User: The target is the WxL domain-containing protein from Brochothrix thermosphacta.

Target sequence: MDLAPNFHFGEFTVGTGVHTASNTRLNSNLQVTDGRGTLAGWTVSVSKTAFTNSGHTLPATFTLTSAEVKNGTNVTAALAGDIKTAVTVDTASQPVFAANADEGGGTYFKNFDGNKATLTFNTDTAKVGEYQSTLTWTLTSATVEGAR

Starting minibinder: RRRLRLLFAATLSPDGLLTLSFLPPLPFFRFPPDRDGTTTVTYRIFIRATKSPDSDGRAVFDFTFRFVFVDDDGDEAEEEAEVRVRR

Here is the predicted structure of the unmutated complex.
């Protein structure tokens, strides 16, 4: 198995100022390509499980901020139905990228480059061992019916 | 196997709060999934904490982060990063 080399941020010391280290980045886009021809609309939602380690839970926050939308020719675009606020990812599924009916046909990207996707936890609370969380992304297409 | 290059930035506050800014490959969704239904993609995120003493008697914790995805070819891929935290 060929794995990418580990990236090492170095050593940070608690109780001293803010420490920051970074690596080279690539563009990272959430993409939907809707070729149905119906313009029925769509929603991408996200959830995550808690980080658990042998019954211990690490409180950790995964946040997606509002990000720029681009169309299939990489031009800034608007989707009226899109989510324009930050989302704290939790066990409940929450929309993060969406199109209403009558829009969103073809390809759209939501760009999360920079600090728009973050994971935060308190290092003092971590137990020795390995925590796992599953991040679930769901595309839903739905025809809106006026009945309740 | 495709190698992914992800943005990793790590920031430690004086209070010990560690923030990773990262951009794992996000899903590519394509219709048709044929009907009103769902298409689901899962990623796994691992945080591993290990402890070692250092020569001055303080505890040092290594935090290793693994992100496991499915790449463009349908193969499993992963990225790793490490931060050491001295208390």
């Amino acid at each position: 198995m060929d794995l990418a080399p580990n990236f090492h941020f170095g050593e940070f010391t608690v109780g001293t100022g803010v420490h920051t280290a970074s690596n080279t980045r690539l563009n990272s886009n959430l993409q939907v390509t809707d070729g149905r021809g119906t313009l029925a609309g769509w929603t991408v939602s996200v959830s995550k499980t808690a980080f658990t380690n042998s019954g211990h839970t690490l409180p950790a926050t995964f946040t997606l901020t509002s990000a720029e939308v681009k169309n299939g020719t990489n031009v800034t675009a608007a989707l009226a139905g899109d989510i324009k606020t930050a989302v704290t990812v939790d066990t409940a599924s929450q929309p993060v990228f969406a199109a209403n009916a009558d829009e969103g046909g073809g390809t759209y990207f939501k760009n999360f480059d920079g600090n728009k996707a973050t994971l935060t936890f308190n290092t003092d609370t971590a137990k020795v061992g390995e925590y796992q969380s599953t991040l679930t992304w769901t595309l839903t297409s739905a025809t809106v019916e006026g009945a309740r | 196997r495709r190698r992914l290059r992800l943005l990793f930035a790590a920031t430690l506050s004086p209070d010990g709060l560690l923030t990773l800014s990262f951009l794992p490959p996000l899903p590519f969704f394509r219709f048709p999934p044929d009907r009103d239904g769902t298409t689901t993609v899962t990623y796994r995120i691992f945080i591993r904490a290990t402890k070692s003493p250092d020569s001055d008697g303080r505890a040092v914790f290594d935090f290793t982060f693994r992100f496991v995805f499915v790449d463009d070819d349908g193969d499993e891929a992963e990225e790793e990063a490490e931060v050491r935290v001295r208390r």

Reply: Every structure and binding outcome here is a computational prediction, not a measurement.

User: The first round is L7P+Y43F+F63L+E79L. The binder's loop residue Leu7 touches target Arg25. On its strands, Tyr43 meets target Leu135 and Trp137, Phe63 meets Phe121, Thr123 and Ala126, and Glu79 grazes Ala4. Would this be a step backward?

Reply: No, a predicted step forward, and it becomes the baseline. Phe43 keeps both partners, Pro7 moves to target Thr24, Leu63 retains only Phe121, and Leu79 has no lasting contact. Shedding tyrosine's hydroxyl may suit those nonpolar partners, but no replacement can be credited alone.

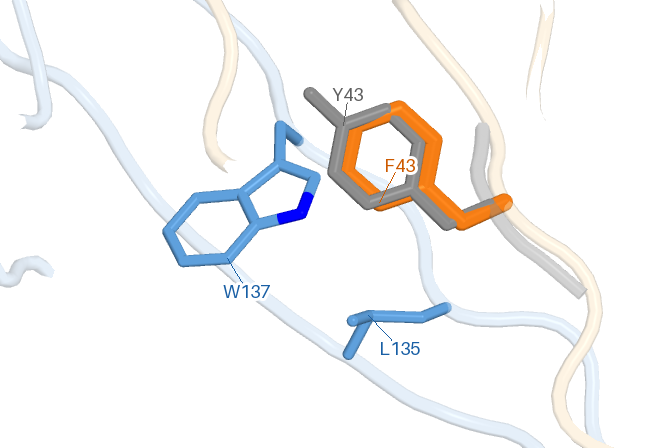
Y43F beside Leu135 and Trp137, with the old side chain gray, the new orange and target residues blue. The close-ups each come from a single predicted structure, whose polar contacts are dashed; some don't hold up in repeat predictions, and the text doesn't count them.

User: Is A9L+P24S+D34P+F46M predicted to bind better or worse? Binder Pro24, in a loop, touches target Ala117, and Phe46, on a strand, meets Glu130 and Gln132. Ala9 and Asp34 make only glancing contacts.

Reply: Far worse, by prediction. Met46 keeps its partners, but the other three hold none, and the binder shifts. Proline's rigidity may have supported the loop at 24.

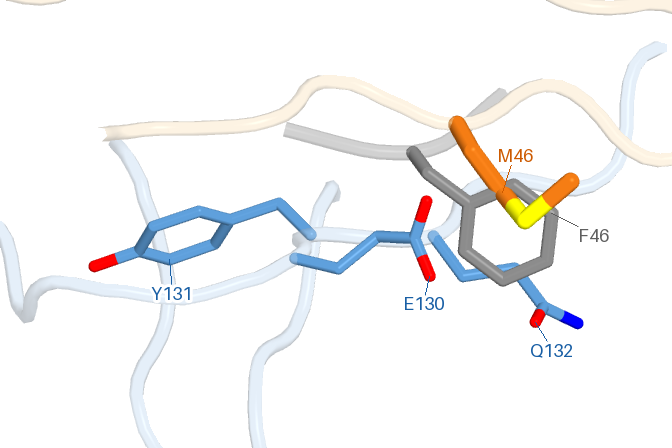
F46M near target Glu130 and Gln132.

User: Is predicted binding impaired by L4I+F8E+F28R+A49V? These binder strand positions contact target Leu3, Ala21, Gln31 and the Gly129 backbone, respectively.

Reply: Yes, severely in the model. Val49 adds target Ala126, Val128 and Tyr131, and Arg28 keeps Gln31, but Ile4 and Glu8 disengage as the binder moves. Trading aromatic rings for charges may be costly.

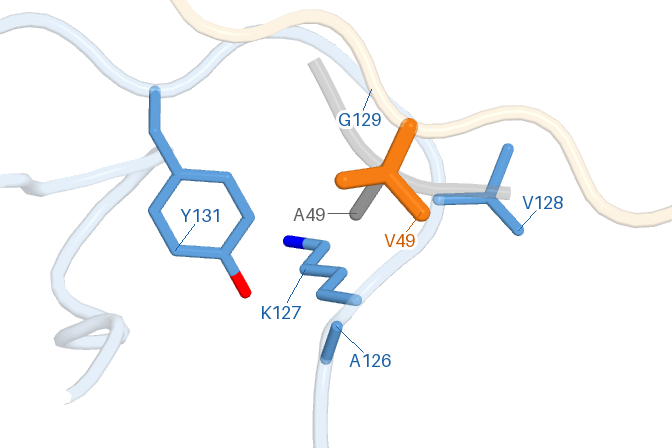
A49V near target Ala126, Val128 and Tyr131.

User: Verdict on L17Y+L23F? Binder Leu17, on a strand, touches target Asn122; Leu23, in a loop, touches Ser28 and Asp113.

Reply: Predicted to be strongly detrimental. Tyr17 keeps its partner and Phe23 adds target Phe112 and Gly114, yet binder Phe22 loses contacts. The bulkier rings may push the binder out of position.

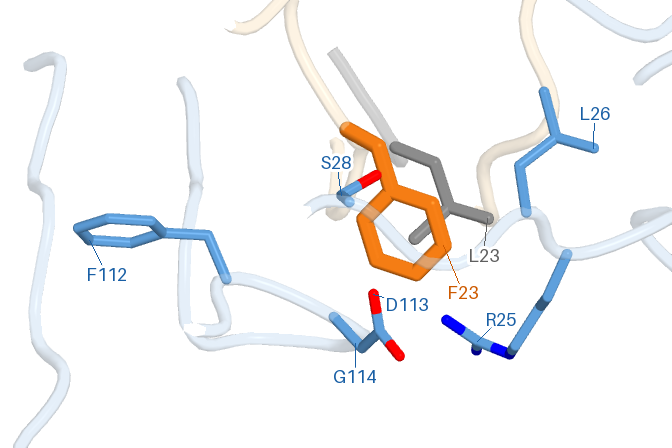
L23F near target Ser28, Phe112, Asp113 and Gly114.

User: Good or bad for predicted binding: R44S+A49K? On the binder's fifth strand, Arg44 skims target Gln132 through Thr134, and Ala49 pairs with the Gly129 backbone.

Reply: Good, the predictions say, and this becomes the baseline. Lys49 keeps that pairing, lies along target Ala126 through Val128, and hydrogen-bonds to the backbones of Thr123 and Ala126. Its long, amine-tipped chain plausibly suits exposed carbonyls, though Ser44, still peripheral, may contribute.

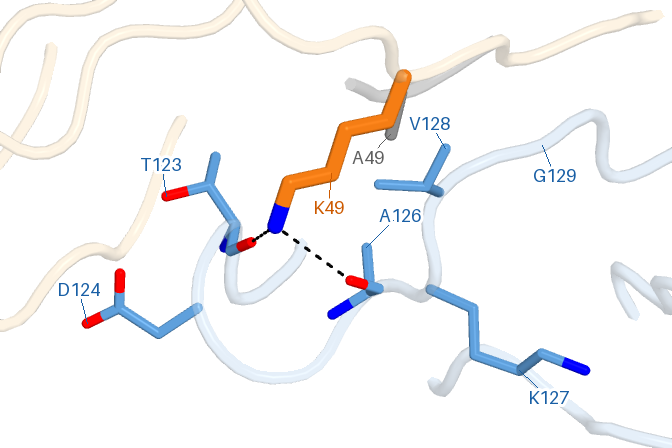
A49K near target Thr123, Ala126, Lys127 and Val128.

User: Would D15S+E82V be a step backward? Binder Asp15, in a loop, brushes target Asn122 and Asp124; Glu82, on a strand, brushes Gly10.

Reply: Yes, predicted binding worsens. Ser15 gains a hydrogen bond to target Asn122, and Val82 pairs with the Gly10 and Phe12 backbones. Losses elsewhere, including binder Phe22 against target Ala117, may outweigh these.

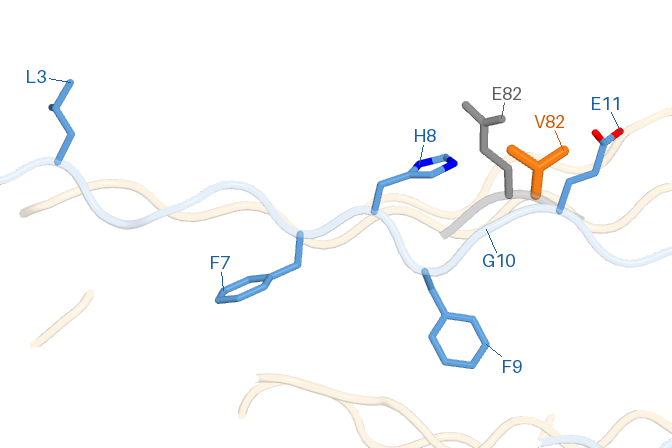
E82V near target Gly10 and Glu11.

User: Is L18Q+F29Y expected to bind better or worse? Both are on binder strands: Leu18 rests against target Phe121 and Thr123, and Phe29 nestles among Leu30, Val32, Val44, Trp137 and Leu139.

Reply: Much worse than the baseline, as modelled. Both lose their hold and the binder shifts. Polar groups probably fit poorly in these greasy sites.

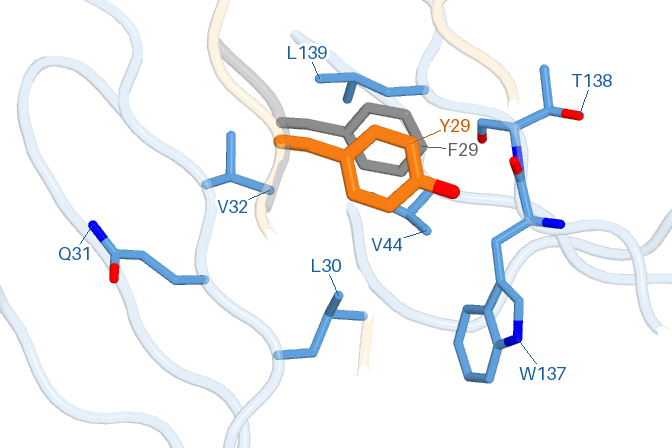
F29Y near target Leu30, Val44, Trp137 and Leu139.

User: Is modelled binding impaired by L12F+R48K? On binder strands, Leu12 grazes target Val14, Gly17 and Thr123, while Arg48 touches Glu130.

Reply: Yes, it is predicted to suffer. Phe12 settles against target Val14 and Thr123, but Lys48 lets go of Glu130. Arginine's broader tip may maintain that contact better.

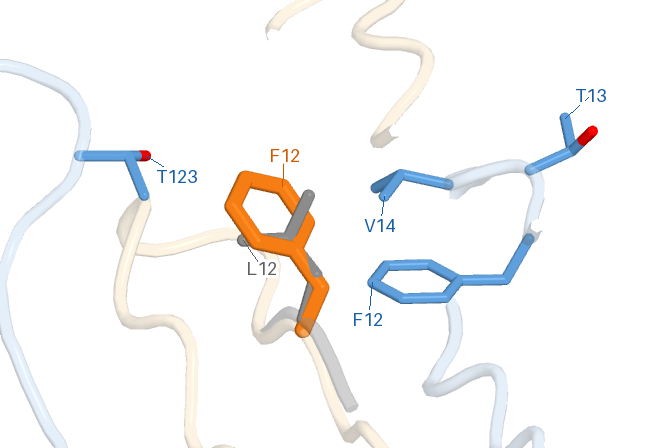
L12F near target Val14 and Thr123.

User: Verdict on F8M+L17M+F28V+F29W? On binder strands, Phe8 skims target Gly10, Ala21 and Ser22, Leu17 covers Thr120 through Asn122, Phe28 touches Gln31, and Phe29 fills its hydrophobic site.

Reply: Very detrimental, by prediction. Met8 gains target Phe9 and Phe12, and Val28 keeps Gln31, but Met17 loses Thr120 and Trp29 loses Val32. Tryptophan may be too large there.

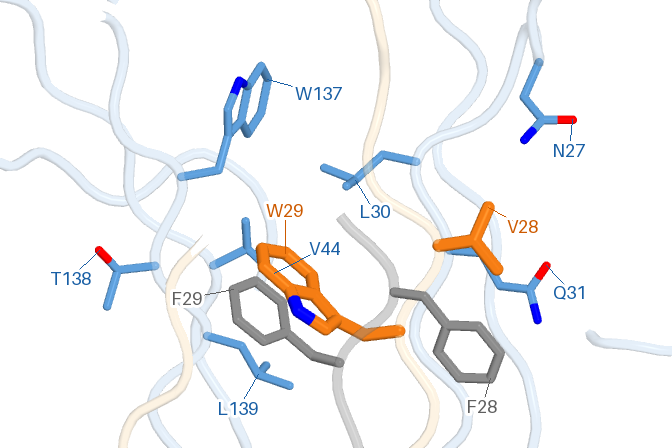
F29W+F28V near target Leu30, Gln31 and Trp137.

User: Good or bad: F31R+P33Y+I47Q+K49S? On binder strands, Phe31 contacts target Trp42 and Leu139, Ile47 contacts Phe51 and Phe121, and Lys49 bonds to Thr123 and Ala126. Loop residue Pro33 grazes Gly35 and Arg36.

Reply: Very bad: the prediction finds no reliable binding arrangement, so new contacts are unknown. Making two hydrophobic anchors polar is a likely cause.

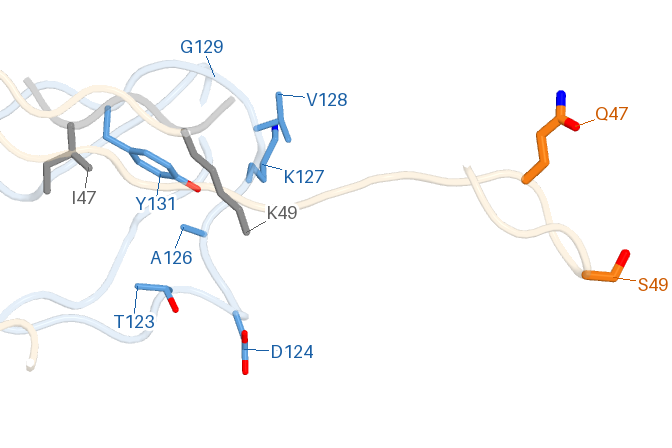
I47Q+K49S laid onto the earlier pose, near target Thr123, Ala126 and Tyr131.

User: Would L23Y+R35N+T38V+R86L be a step backward? Binder Leu23 touches target Leu26, Ser28 and Asp113, and loop residue Arg35 grazes Arg36. On strands, Thr38 grazes Thr140 and Arg86 pairs with the Val14 backbone.

Reply: Yes, modelled binding weakens. Tyr23 trades target Ser28 for Gly114, Asn35 stays marginal, Val38 meets Thr140, and Leu86 adds Thr13. A ring at 23 may again fit awkwardly.

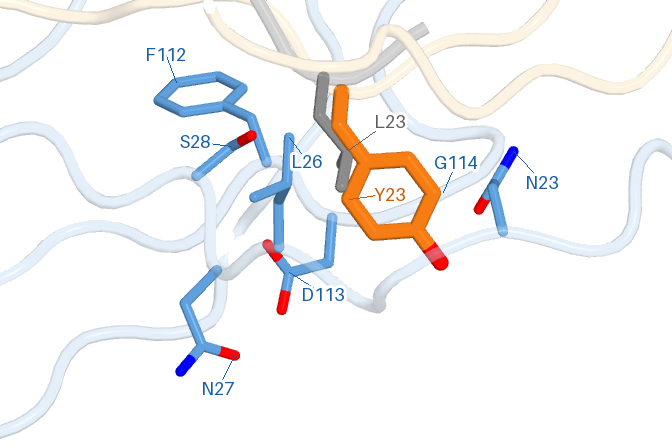
L23Y near target Leu26, Asp113 and Gly114.

User: Is F8Y+R87Q predicted to bind better or worse? Binder Phe8 makes only light contact, and the terminal Arg87 forms a salt bridge with target Asp124.

Reply: Far worse, the model suggests. Tyr8 pairs with the target's Ala21 backbone, but uncharged Gln87 merely brushes Thr123. Losing the salt bridge probably contributes.

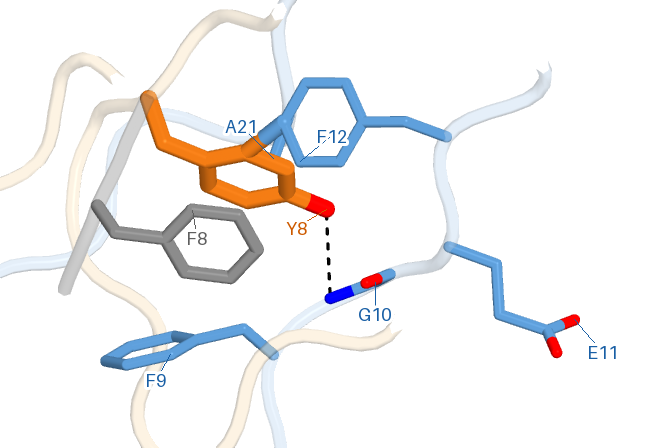
F8Y near target Phe9, Phe12 and Ala21, with the old binder laid onto the new pose.

User: Is computed binding impaired by F8V+A9M+L26V+S44K? Binder Leu26, in a loop, reaches target Leu30, Phe112 and Trp137. Ala9 touches Thr20, while Phe8 and Ser44 are peripheral.

Reply: Yes, heavily in the prediction. Lys44 gains a salt bridge to target Glu130, but Val8 and Met9 detach and the binder shifts. Val26 only skims Ser28 and Asn29, and seems too short for the hydrophobic patch.

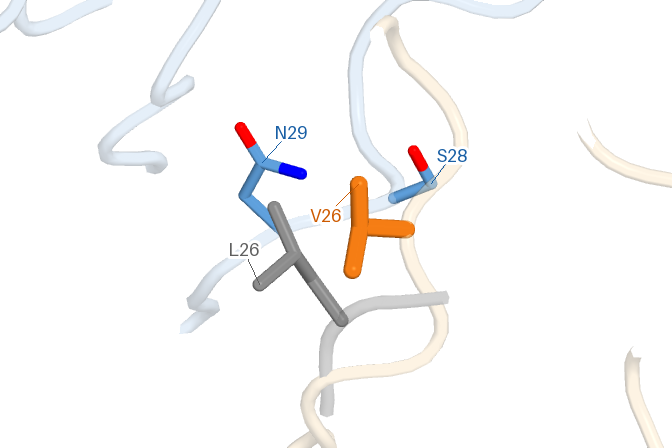
L26V near target Ser28 and Asn29, with the old binder laid onto the new pose.

User: Verdict on P27E+F28Y+E80R+E82M? Binder Pro27, in a loop, lies against target Leu30 and Trp137 and pairs with Gln31, which Phe28 also touches. Strand residues Glu80 and Glu82 are scarcely engaged.

Reply: Detrimental, as computed. Arg80 and Met82 gain backbone bonds along target Phe7 through Phe12, but Glu27 and Tyr28 largely disengage. A charge likely suits proline's nonpolar site poorly.

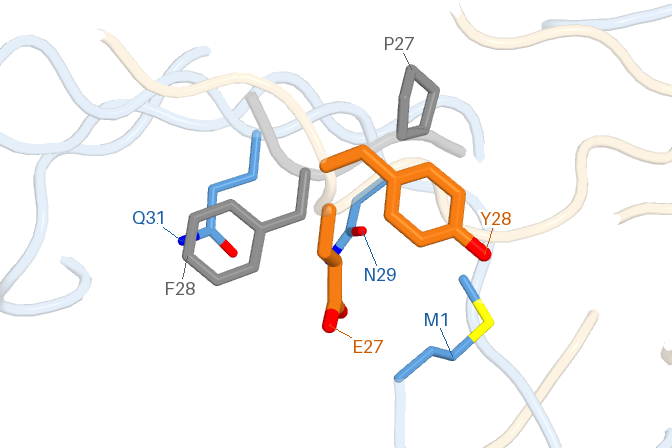
P27E+F28Y near target Met1, Asn29 and Gln31, with the old binder laid onto the new pose.

User: Good or bad: F46W+R86L? Binder Phe46 touches target Glu130 and Gln132, and Arg86 pairs with Val14.

Reply: Bad, by prediction. Both keep their partners and Leu86 adds target Thr13, so local contacts don't explain it. Elsewhere, binder Leu18 and Phe22 lose packing against target Phe121 and Phe62.

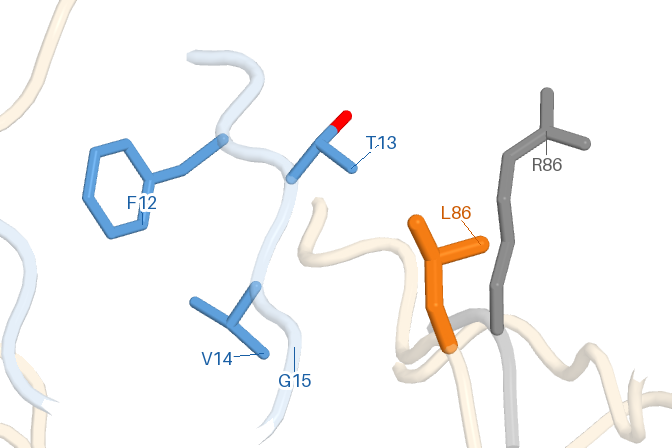
R86L near target Thr13 and Val14.

User: Would F22Y+F43R+S44T+K49A be a step backward? On binder strands, Phe22 contacts target Phe62 and Ala117 through Leu119, and Phe43 contacts Leu135 and Trp137. Ser44 grazes Gln132, and Lys49 bonds to Thr123 and Ala126.

Reply: Yes, a large predicted one. Tyr22 turns to target Leu26, Thr44 meets Gln132, and Arg43 and Ala49 keep only backbone pairing. Lost hydrophobic packing probably matters.

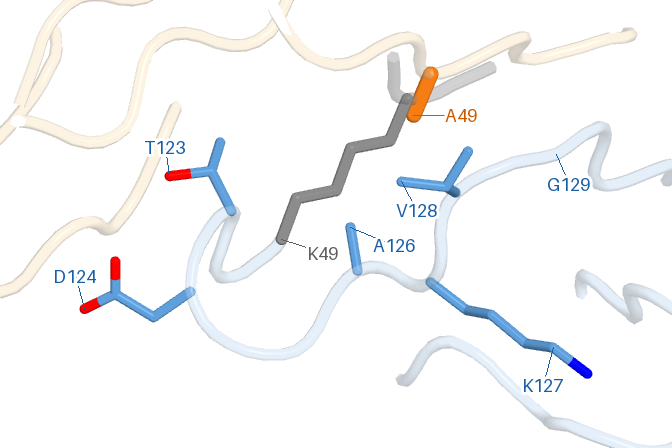
K49A near target Thr123, Ala126 and Gly129.

User: Is L12Y+K49E expected to bind better or worse? Binder Leu12 grazes target Val14, Gly17 and Thr123; Lys49 holds the stretch from Thr123 to Gly129.

Reply: Neither; predicted binding is about the same, so the baseline stays. The binder shifts, Glu49 only brushes target Val128, and Tyr12 hydrogen-bonds to Thr123. That bond may compensate, and lysine appears not to be essential.

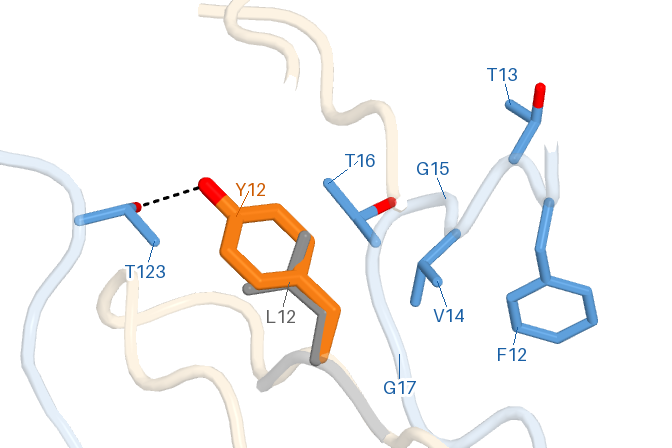
L12Y near target Val14, Gly17 and Thr123.

User: Which design is best overall, and what does this target want?

Reply: The best predicted binder carries L7P+Y43F+F63L+E79L and R44S+A49K: RRRLRLPFAATLSPDGLLTLSFLPPLPFFRFPPDRDGTTTVTFSIFIRKTKSPDSDGRAVFDLTFRFVFVDDDGDEAELEAEVRVRR

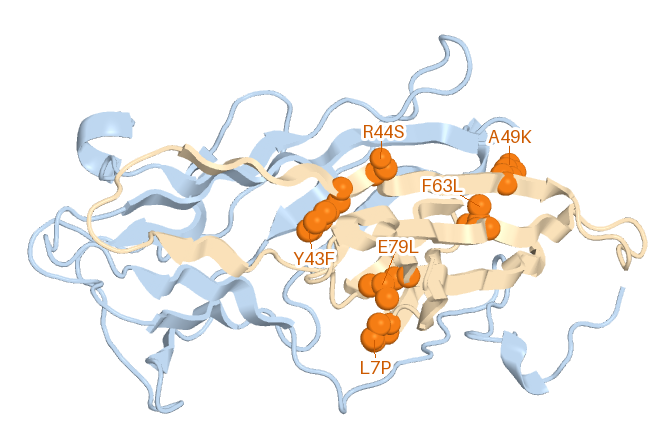
The final complex, with the target pale blue, the binder pale orange and changed side chains as orange spheres.

The predictions favor binder strands that pair with the target's backbone and supply well-fitted hydrophobic side chains. Binder Leu18 and Ile47 meet target Phe121, and Phe22 meets Phe62 and Leu119. Binder Leu26, Pro27, Phe29 and Phe43 gather around target Trp137, while Phe31 meets Trp42 and Leu139. At the edges, they favor binder Arg48 near target Glu130, Arg87 near Asp124, and a hydrogen-bond donor reaching Thr123, such as Lys49.

They disfavor polar or resized hydrophobic anchors, rings at binder position 23, and replacing binder Phe8, despite its light contact. Extra peripheral contacts often accompany weaker predicted binding. Because replacements come in groups, each single-position preference remains an inference.